Fitting an antibody to the helix and strand of an algal cystatin

The surface this antibody covers is made of a helix, the short loop that follows it, and a neighboring strand near the end of the chain. It belongs to a cystatin domain-containing protein from Pelagophyceae, and the sequence here may be just one domain of that protein.

The target: MPVCGGFSDDREMTDEVREIAEALKREMEAALGETFAVFEPLSFSSQVVAGTNYNVKIHVGKDKSILAKVHKPLPHKAQPPNLMTVTWVA

The starting antibody Fv: VH: QVQLKESGPGLVAPSQSLSITCTVSGFSLTDYQVHWVRQPPGKGLEWLGMMRTDDEKYYNSALKSRLSISKDNSKSQVFLKMNSLQTDDTAMYYCASYFFTGGELKSYWGQGTSVTVSS VL: DIVMTQSPSSLAMSVGQKVTMNCKSSQSLLNKSHNDNFLAWYQQKPGQSPKLLIYFASDRASGVPDRFIGSGSGTDFTLTISSVEAEDLADYFCQQTLNSLRTFGGGTKVEIK

Predicted structure:
């Protein structure tokens, strides 16, 4: 039985999730106080809500990664995905 | 509701050390970073430093040799230590956190704690 | 380190007048990857903690009135209050957010006469 509202296992990056991460790069940089010359979305997990939540793992160089939590609203809302949180992966 | 609160010694003698605690609520220190800023009376804001969630630390270049930041995630506390205090270290000391969520940047500050360095 | 310089250090205006204050950085704050300037403006009313007004040089934080207008690019930035109100009595600070050191400007004191 699927766990309703649970996050999926990690998946390989898709063009859609990569584009979402790229569109939110400026907000991630502002939140963290960084400028990323390397920004490589690697993988993600997803959760069905009213829309979709993504946990996106992104390589940013020097063997460091960040984890971005993103909300993609339902399509009929005509609103772009938005950044919920971003943090450094330990 | 996000809150930050500073607690410090009030009065400190010159050459002694300052220790200030920032207690946070409404968020986890595993998810968000806390910055330290001070303001001498009648003067501007001076950024002091911060500690990232992966334990990397950054300090104001002019003060780096005297500063140390640490945290205890389980107590929701961040600590600032400053050594070798002088009278020009008299200031209001703030902790602050920055969130980019919901498409906007949000800034949360404590009320500040006054520290006077005097003999 | 990036040095932030504000001018004027103080000014006094009557209610309804336009207030203009300037902030200059020693290095460009432009992030070329997405052409955003990493410059913030804060308001600090007497006896209060700082409050974020503007980020990315021109984006207003939530709840900030339309009269606060941020502009500029690269090394030269301006905060304008299009029609100042009595409640705008405060110190205003710019801050670079391009790197981890997050340097503040020296501030501009706005008084209402």
């Amino acid at each position: 039985m699927p766990v309703c509202g649970g996050f999926s296992d990690d998946r390989e990056m898709t063009d859609e999730v990569r584009e979402i991460a790229e569109a939110l790069k400026r907000e991630m940089e502002a939140a963290l106080g960084e400028t990323f010359a390397v920004f490589e979305p690697l993988s993600f997990s997803s959760q069905v809500v009213a829309g979709t939540n993504y946990n996106v793992k992104i390589h940013v160089g020097k063997d460091k990664s960040i984890l971005a939590k993103v909300h993609k609203p339902l399509p009929h809302k005509a609103q772009p995905p938005n950044l919920m949180t971003v943090t450094w992966v330990a | 509701q996000v809150q930050l609160k500073e607690s410090g010694p009030g009065l400190v003698a010159p050459s002694q050390s300052l220790s200030i605690t920032c207690t946070v609520s409404g968020f986890s220190l595993t998810d968000y970073q806390v910055h330290w800023v001070r303001q001498p009376p009648g003067k501007g804001l001076e950024w002091l430093g911060m500690m990232r969630t992966d334990d990397e630390k950054y300090y104001n270049s002019a003060l780096k040799s005297r500063l140390s930041i640490s945290k205890d995630n389980s107590k929701s506390q961040v600590f600032l230590k400053m050594n070798s205090l002088q009278t020009d270290d008299t200031a209001m000391y703030y902790c602050a956190s920055y969130f980019f969520t919901g498409g906007e940047l949000k800034s949360y500050w404590g009320q500040g704690t006054s520290v006077t360095v005097s003999s | 380190d990036i040095v932030m310089t504000q001018s004027p250090s103080s000014l006094a205006m009557s209610v309804g007048q336009k207030v203009t204050m300037n902030c200059k950085s020693s290095q460009s704050l432009l992030n070329k990857s997405h052409n955003d300037n990493f410059l913030a403006w804060y308001q600090q009313k007497p006896g209060q903690s700082p409050k974020l007004l503007i980020y990315f040089a021109s984006d207003r934080a939530s709840g900030v009135p339309d009269r606060f207008i941020g502009s500029g690019s690269g090394t030269d930035f301006t905060l304008t209050i299009s029609s100042v109100e009595a409640e705008d009595l405060a110190d205003y600070f710019c801050q670079q957010t391009l790197n981890s050191l997050r340097t503040f400007g020296g501030g501009t004191k706005v008084e209402i006469k």

Numbering runs sequentially along each chain. Antibody residues are labeled heavy or light, and all others belong to the target. The helix includes K25 to L32, the loop G33 to T35, and the strand N82 to W88, with K64 nearby. Every structure and every effect on binding described here comes from computation, not from experiment. Each mutant is compared with the parent sequence, the best design up to that point.

The first mutant combines heavy D54E and E56Y with light F56Q and S100N, and is expected to reduce affinity sharply. In the parent, heavy D54 forms a salt bridge with K64, light F56 lies against R26 and A30, and light S100 hydrogen bonds to E34. The mutant has no reliable placement on the target, so its contacts are unknown and no single swap can be blamed.

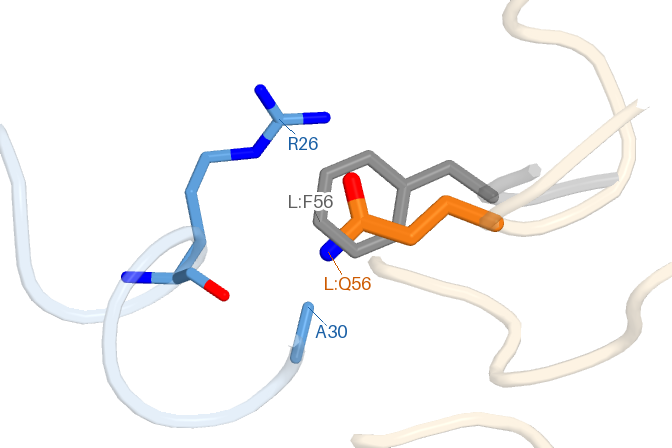
Light F56Q overlaid on the parent's pose beside R26 and A30, with the old side chain gray, the new one orange and target residues blue. In every panel, a dashed line is a polar contact in that particular model; only those that persist from model to model count as bonds in the text.

Heavy D31Q and T53Q with light S33D and F56E also bring a large expected drop in affinity. Heavy T53 normally hydrogen bonds to the W88 backbone, and glutamine may be too long for that job. Glutamate at light 56 removes a ring suited to covering the A30 methyl group. No convincing complex emerges to test either idea.

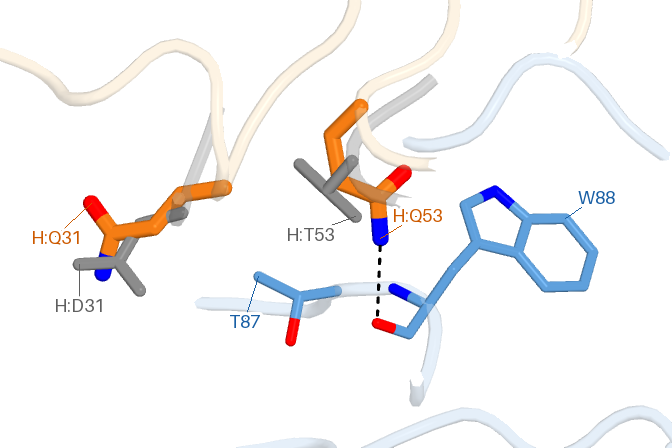
Heavy T53Q and D31Q near T87 and W88.

Pairing heavy R52K with light L98Q is expected to reduce affinity greatly, and leaves the binding position uncertain. Heavy R52 bridges to E34 and rests on W88, while light L98 only grazes the loop. Lysine keeps the charge but lacks arginine's flat guanidinium group, which may matter beside a tryptophan.

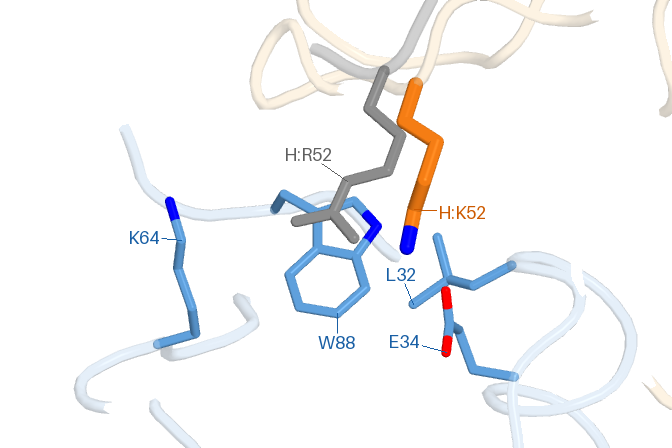
Heavy R52K overlaid on the parent's pose among L32, E34, K64 and W88.

With heavy F100S and G102S plus light F56Y and L98D, expected affinity falls steeply. Heavy F100 covers E27, A30 and A31 in the parent, and serine offers little surface for that nonpolar patch. This is a plausible cause, though the mutant yields no trustworthy structure.

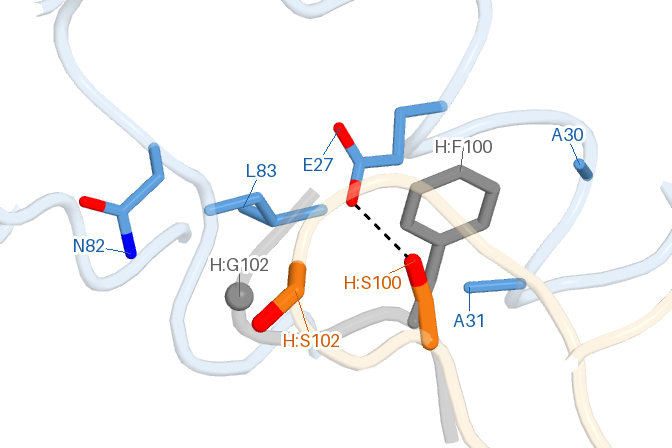
Heavy F100S and G102S near E27, A30, A31, N82 and L83.

Next come heavy Q33L and light F38Y, expected to reduce affinity by a wide margin. Heavy Q33 brushes L32 and W88, and light F38 leans on E29. The mutant's placement is unresolved, and these modest contacts do not explain the loss.

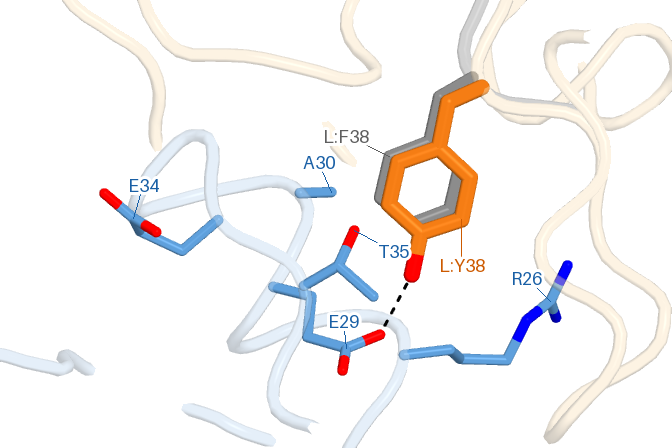
Light F38Y beside R26, E29, A30, E34 and T35.

Heavy G102A with G103S is expected to cost a great deal of affinity, again without a dependable pose. The two glycines only skim L83 and E27, respectively. Glycine permits backbone angles that other residues resist, so the swaps may distort the third heavy-chain binding loop, CDR-H3.

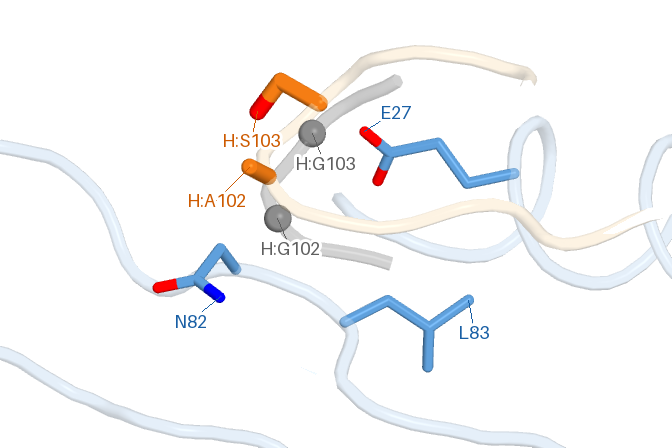
Heavy G103S and G102A near E27, N82 and L83.

Heavy L105Y together with light F38Y is expected to enhance affinity. Heavy L105 has no steady contact, whereas the longer tyrosine reaches A30. Light Y38 stays against E29, adds a hydrogen bond to it and touches T35. Elsewhere, the heavy T30 backbone bonds to T87, light S100 bonds to the G33 backbone, and light L98 meets T35. Both swaps enter the parent sequence.

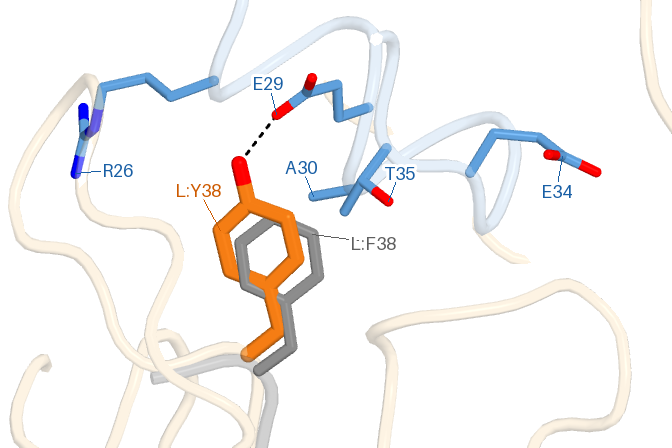
Light F38Y with R26, E29, A30, E34 and T35.

On this new parent, light D36N and L98K are expected to reduce affinity severely. Asparagine cannot keep the salt bridge from light D36 to R26, and lysine puts a charge where leucine touches T35. With no credible pose, their effects cannot be separated.

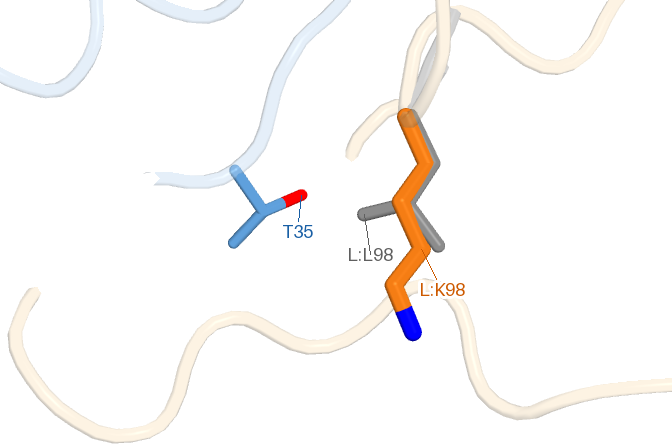
Light L98K next to T35.

Heavy Y32F plus G103L gives a lower expected affinity. Heavy F32 still sits on T85, but it lacks the hydroxyl that bonds to the M84 backbone. Heavy L103 gains contact with N82, while hydrogen bonds from heavy Q33 to W88 and light S100 to E34 disappear. The added packing apparently does not repay the lost polar contacts.

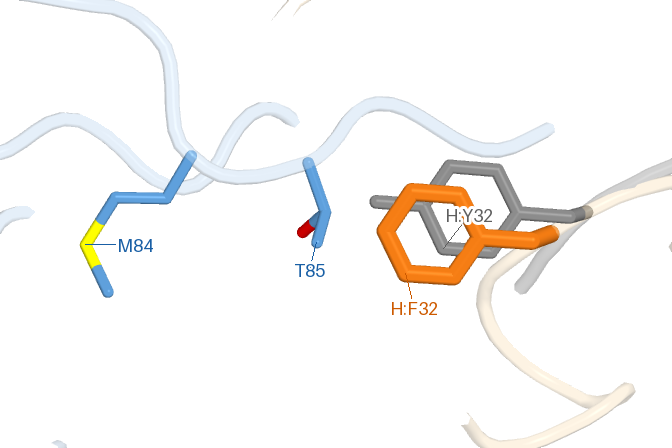
Heavy Y32F beside M84 and T85.

Combining heavy R52L, Y58R and Y105P with light T97R is expected to reduce affinity drastically. The swaps remove the arginine between E34 and W88 and the ring on A30, put proline into CDR-H3, and add charges near the target's loop. Any of these could explain why no clear binding arrangement is found.

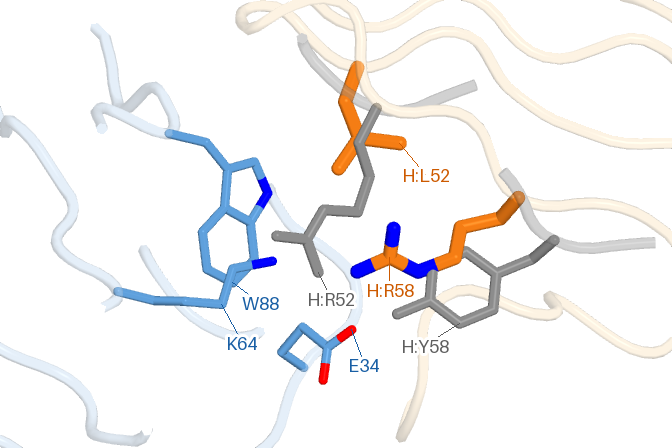
Heavy R52L and Y58R near E34, K64 and W88.

For heavy G102S with light S100W, the expected loss of affinity is large and the pose doubtful. In this parent, heavy G102 makes a backbone-to-backbone hydrogen bond with L83, and light S100 bonds to G33 and E34. Such close approaches probably leave little room for bigger residues.

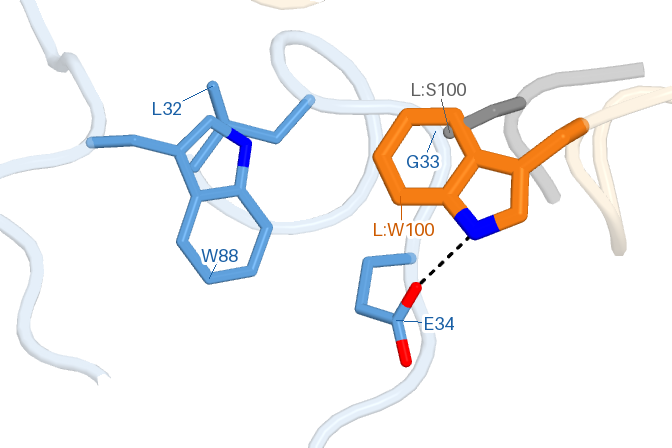
Light S100W among L32, G33, E34 and W88.

Heavy F99V and light D36S are expected to enhance affinity. Heavy V99 just reaches A31, where phenylalanine had no steady contact, and light S36 gives up the salt bridge to R26. Heavy E56 gains a salt bridge to K64, but heavy R52 loses its bridge to E34, and heavy T30 and Y32 lose their hydrogen bonds to the strand. The contacts do not account for the gain, though they show that those two lost salt bridges are dispensable here. Both swaps are kept.

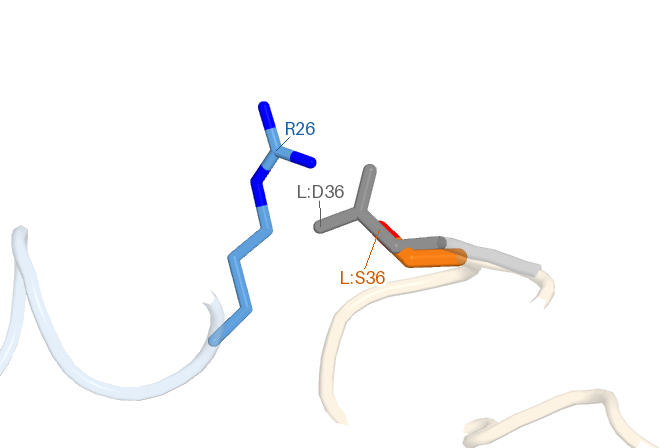
Light D36S next to R26.

Swapping in heavy Q33W and light F56D is expected to reduce affinity substantially, with no well-defined complex. Heavy Q33 hydrogen bonds to W88 in the current parent, and tryptophan may crowd that spot. Aspartate could in principle pair with R26, but cannot cover A30 as light F56 does.

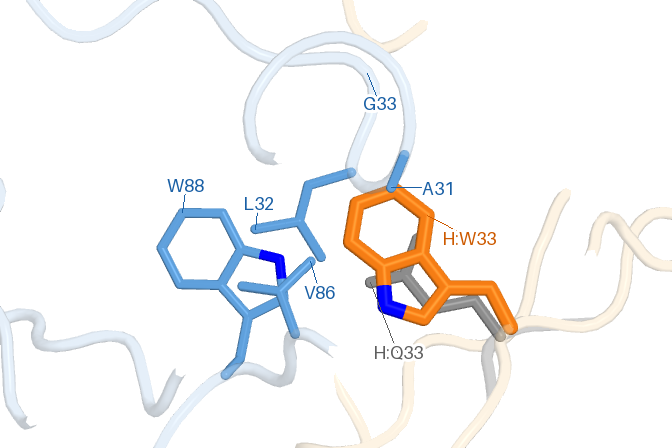
Heavy Q33W overlaid on the parent's pose near A31, L32, G33, V86 and W88.

Light K32E, Y38F, D59T and T97I together raise the expected affinity. The restored light F38 loses the E29 hydrogen bond and the T35 contact, but lies across R26, E29 and A30. Light S36 now bonds to R26, while light L98 leaves T35. Light I97 only grazes the target, and light positions 32 and 59 make no steady contact. A closer fit to the helix may help, but no swap is tested alone. All four carry forward.

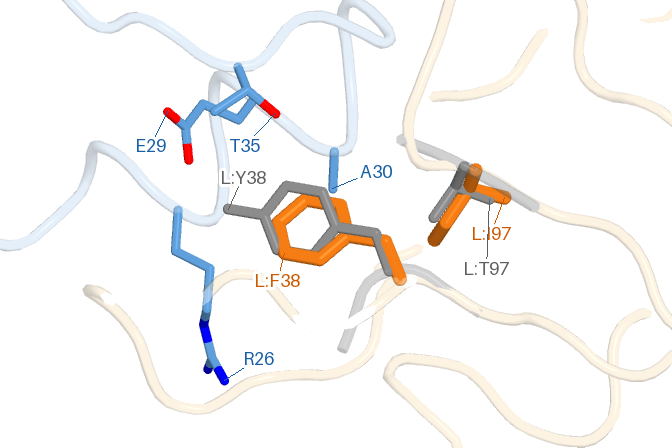
Light Y38F and T97I near R26, E29, A30 and T35.

Heavy Q33V with R52Y is expected to reduce affinity markedly, and no pose can be trusted. Heavy R52 no longer bridges to E34 and sits near the like-charged K64, so replacing it might look attractive. Its fit against W88 may be worth more, although the swap at heavy 33, also beside W88, could be responsible.

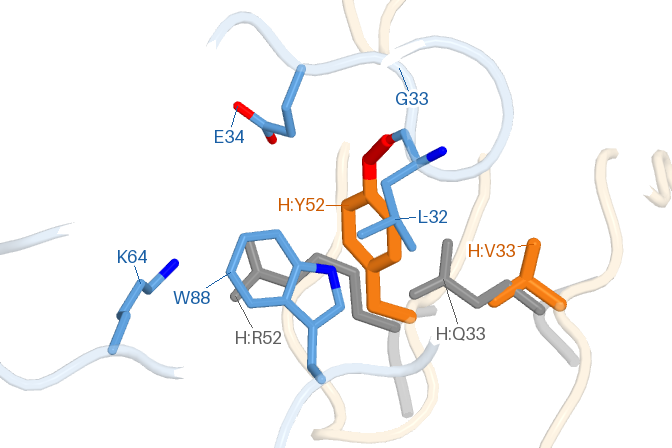
Heavy R52Y and Q33V among L32, G33, E34, K64 and W88.

A major fall in expected affinity follows heavy G103L with light R102L. Light R102 hydrogen bonds to the backbone of A30 and A31, where the end of a helix offers free carbonyl oxygens to a positive donor. Leucine cannot do this, and the other swap adds bulk to CDR-H3. The mutant's position on the target is indeterminate.

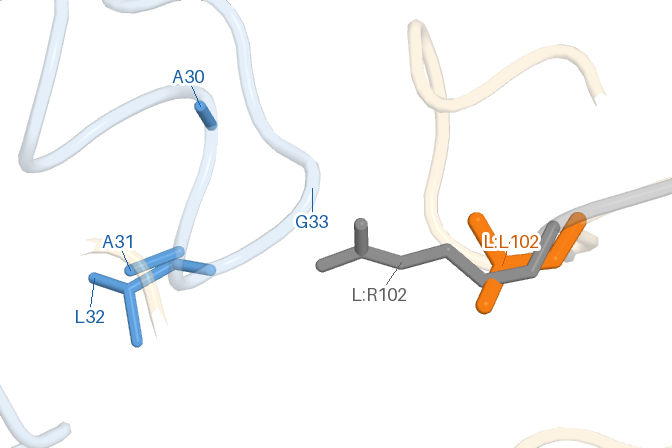
Light R102L overlaid on the parent's pose beside A30, A31, L32 and G33.

Heavy Y105L and light F38Y are expected to reduce affinity considerably. Light Y38 regains its E29 hydrogen bond and T35 contact but leaves A30, and heavy L105 does not reach A30 either. Since light Y38 has already appeared in an improved design, the results suggest that the heavy tyrosine is the more valuable one, and that covering A30 outweighs an extra hydrogen bond.

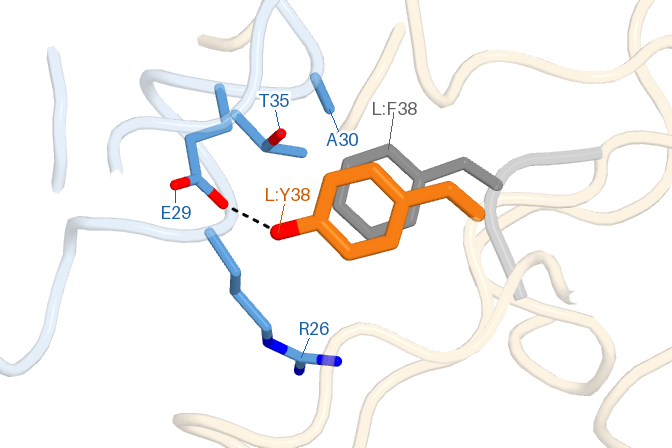
Light F38Y near R26, E29, A30 and T35.

Heavy V99P and F100L with light N31F and F38S leave expected affinity far lower. Heavy L100 touches A31 and L83 instead of E27 and A30, light S38 loses steady contact, and light F31 meets T35. Heavy T101 and G102 also lose their bonds to the M84 and L83 backbone. The helix loses two rings, and proline may pull CDR-H3 away from the strand.

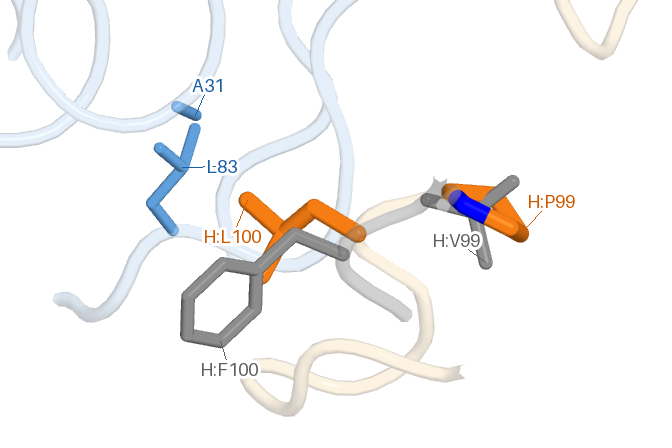
Heavy F100L and V99P near A31 and L83, with the parent overlaid on the mutant's pose.

The best design overall carries heavy F99V and L105Y and light K32E, D36S, D59T and T97I, with light 38 back at phenylalanine. Its modelled interface is well defined, and its expected affinity is far above that of the starting antibody.

Its sequence: VH: QVQLKESGPGLVAPSQSLSITCTVSGFSLTDYQVHWVRQPPGKGLEWLGMMRTDDEKYYNSALKSRLSISKDNSKSQVFLKMNSLQTDDTAMYYCASYVFTGGEYKSYWGQGTSVTVSS VL: DIVMTQSPSSLAMSVGQKVTMNCKSSQSLLNESHNSNFLAWYQQKPGQSPKLLIYFASTRASGVPDRFIGSGSGTDFTLTISSVEAEDLADYFCQQILNSLRTFGGGTKVEIK

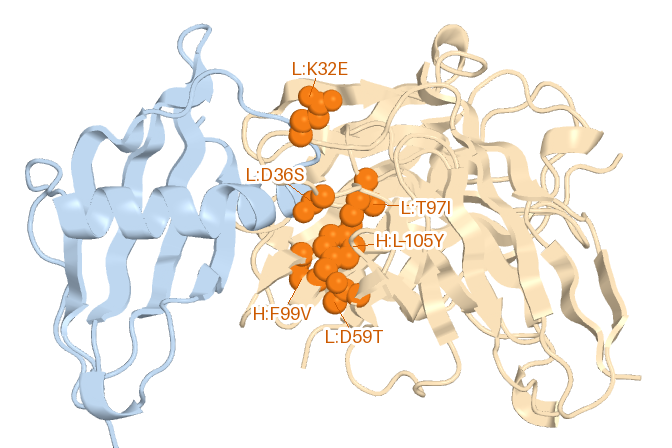
The final complex, with the target pale blue, the antibody pale orange and side chains that differ from the start as orange spheres.

The predictions favor aromatic cover on this target's helix, with heavy F100 and Y105 and light F38 and F56 gathered around A30 and its neighbors. They also favor polar groups aimed at exposed backbone: light R102 at A30 and A31, a small light S100 at G33, and heavy T101 and T53 at M84 and W88. Glycines at heavy 102 and 103 appear to let CDR-H3 approach L83, with heavy Y32 nearby on T85. Around W88, the preferred set is heavy Q33, R52 and D54, the last pairing with K64, while a neutral serine at light 36 suffices for R26.

Because the swaps come in groups, these preferences remain inferences. The predictions argue against replacing the rings on the helix with smaller or polar residues, crowding the glycines or light S100, putting proline in CDR-H3, and exchanging either arginine, even heavy R52 for lysine.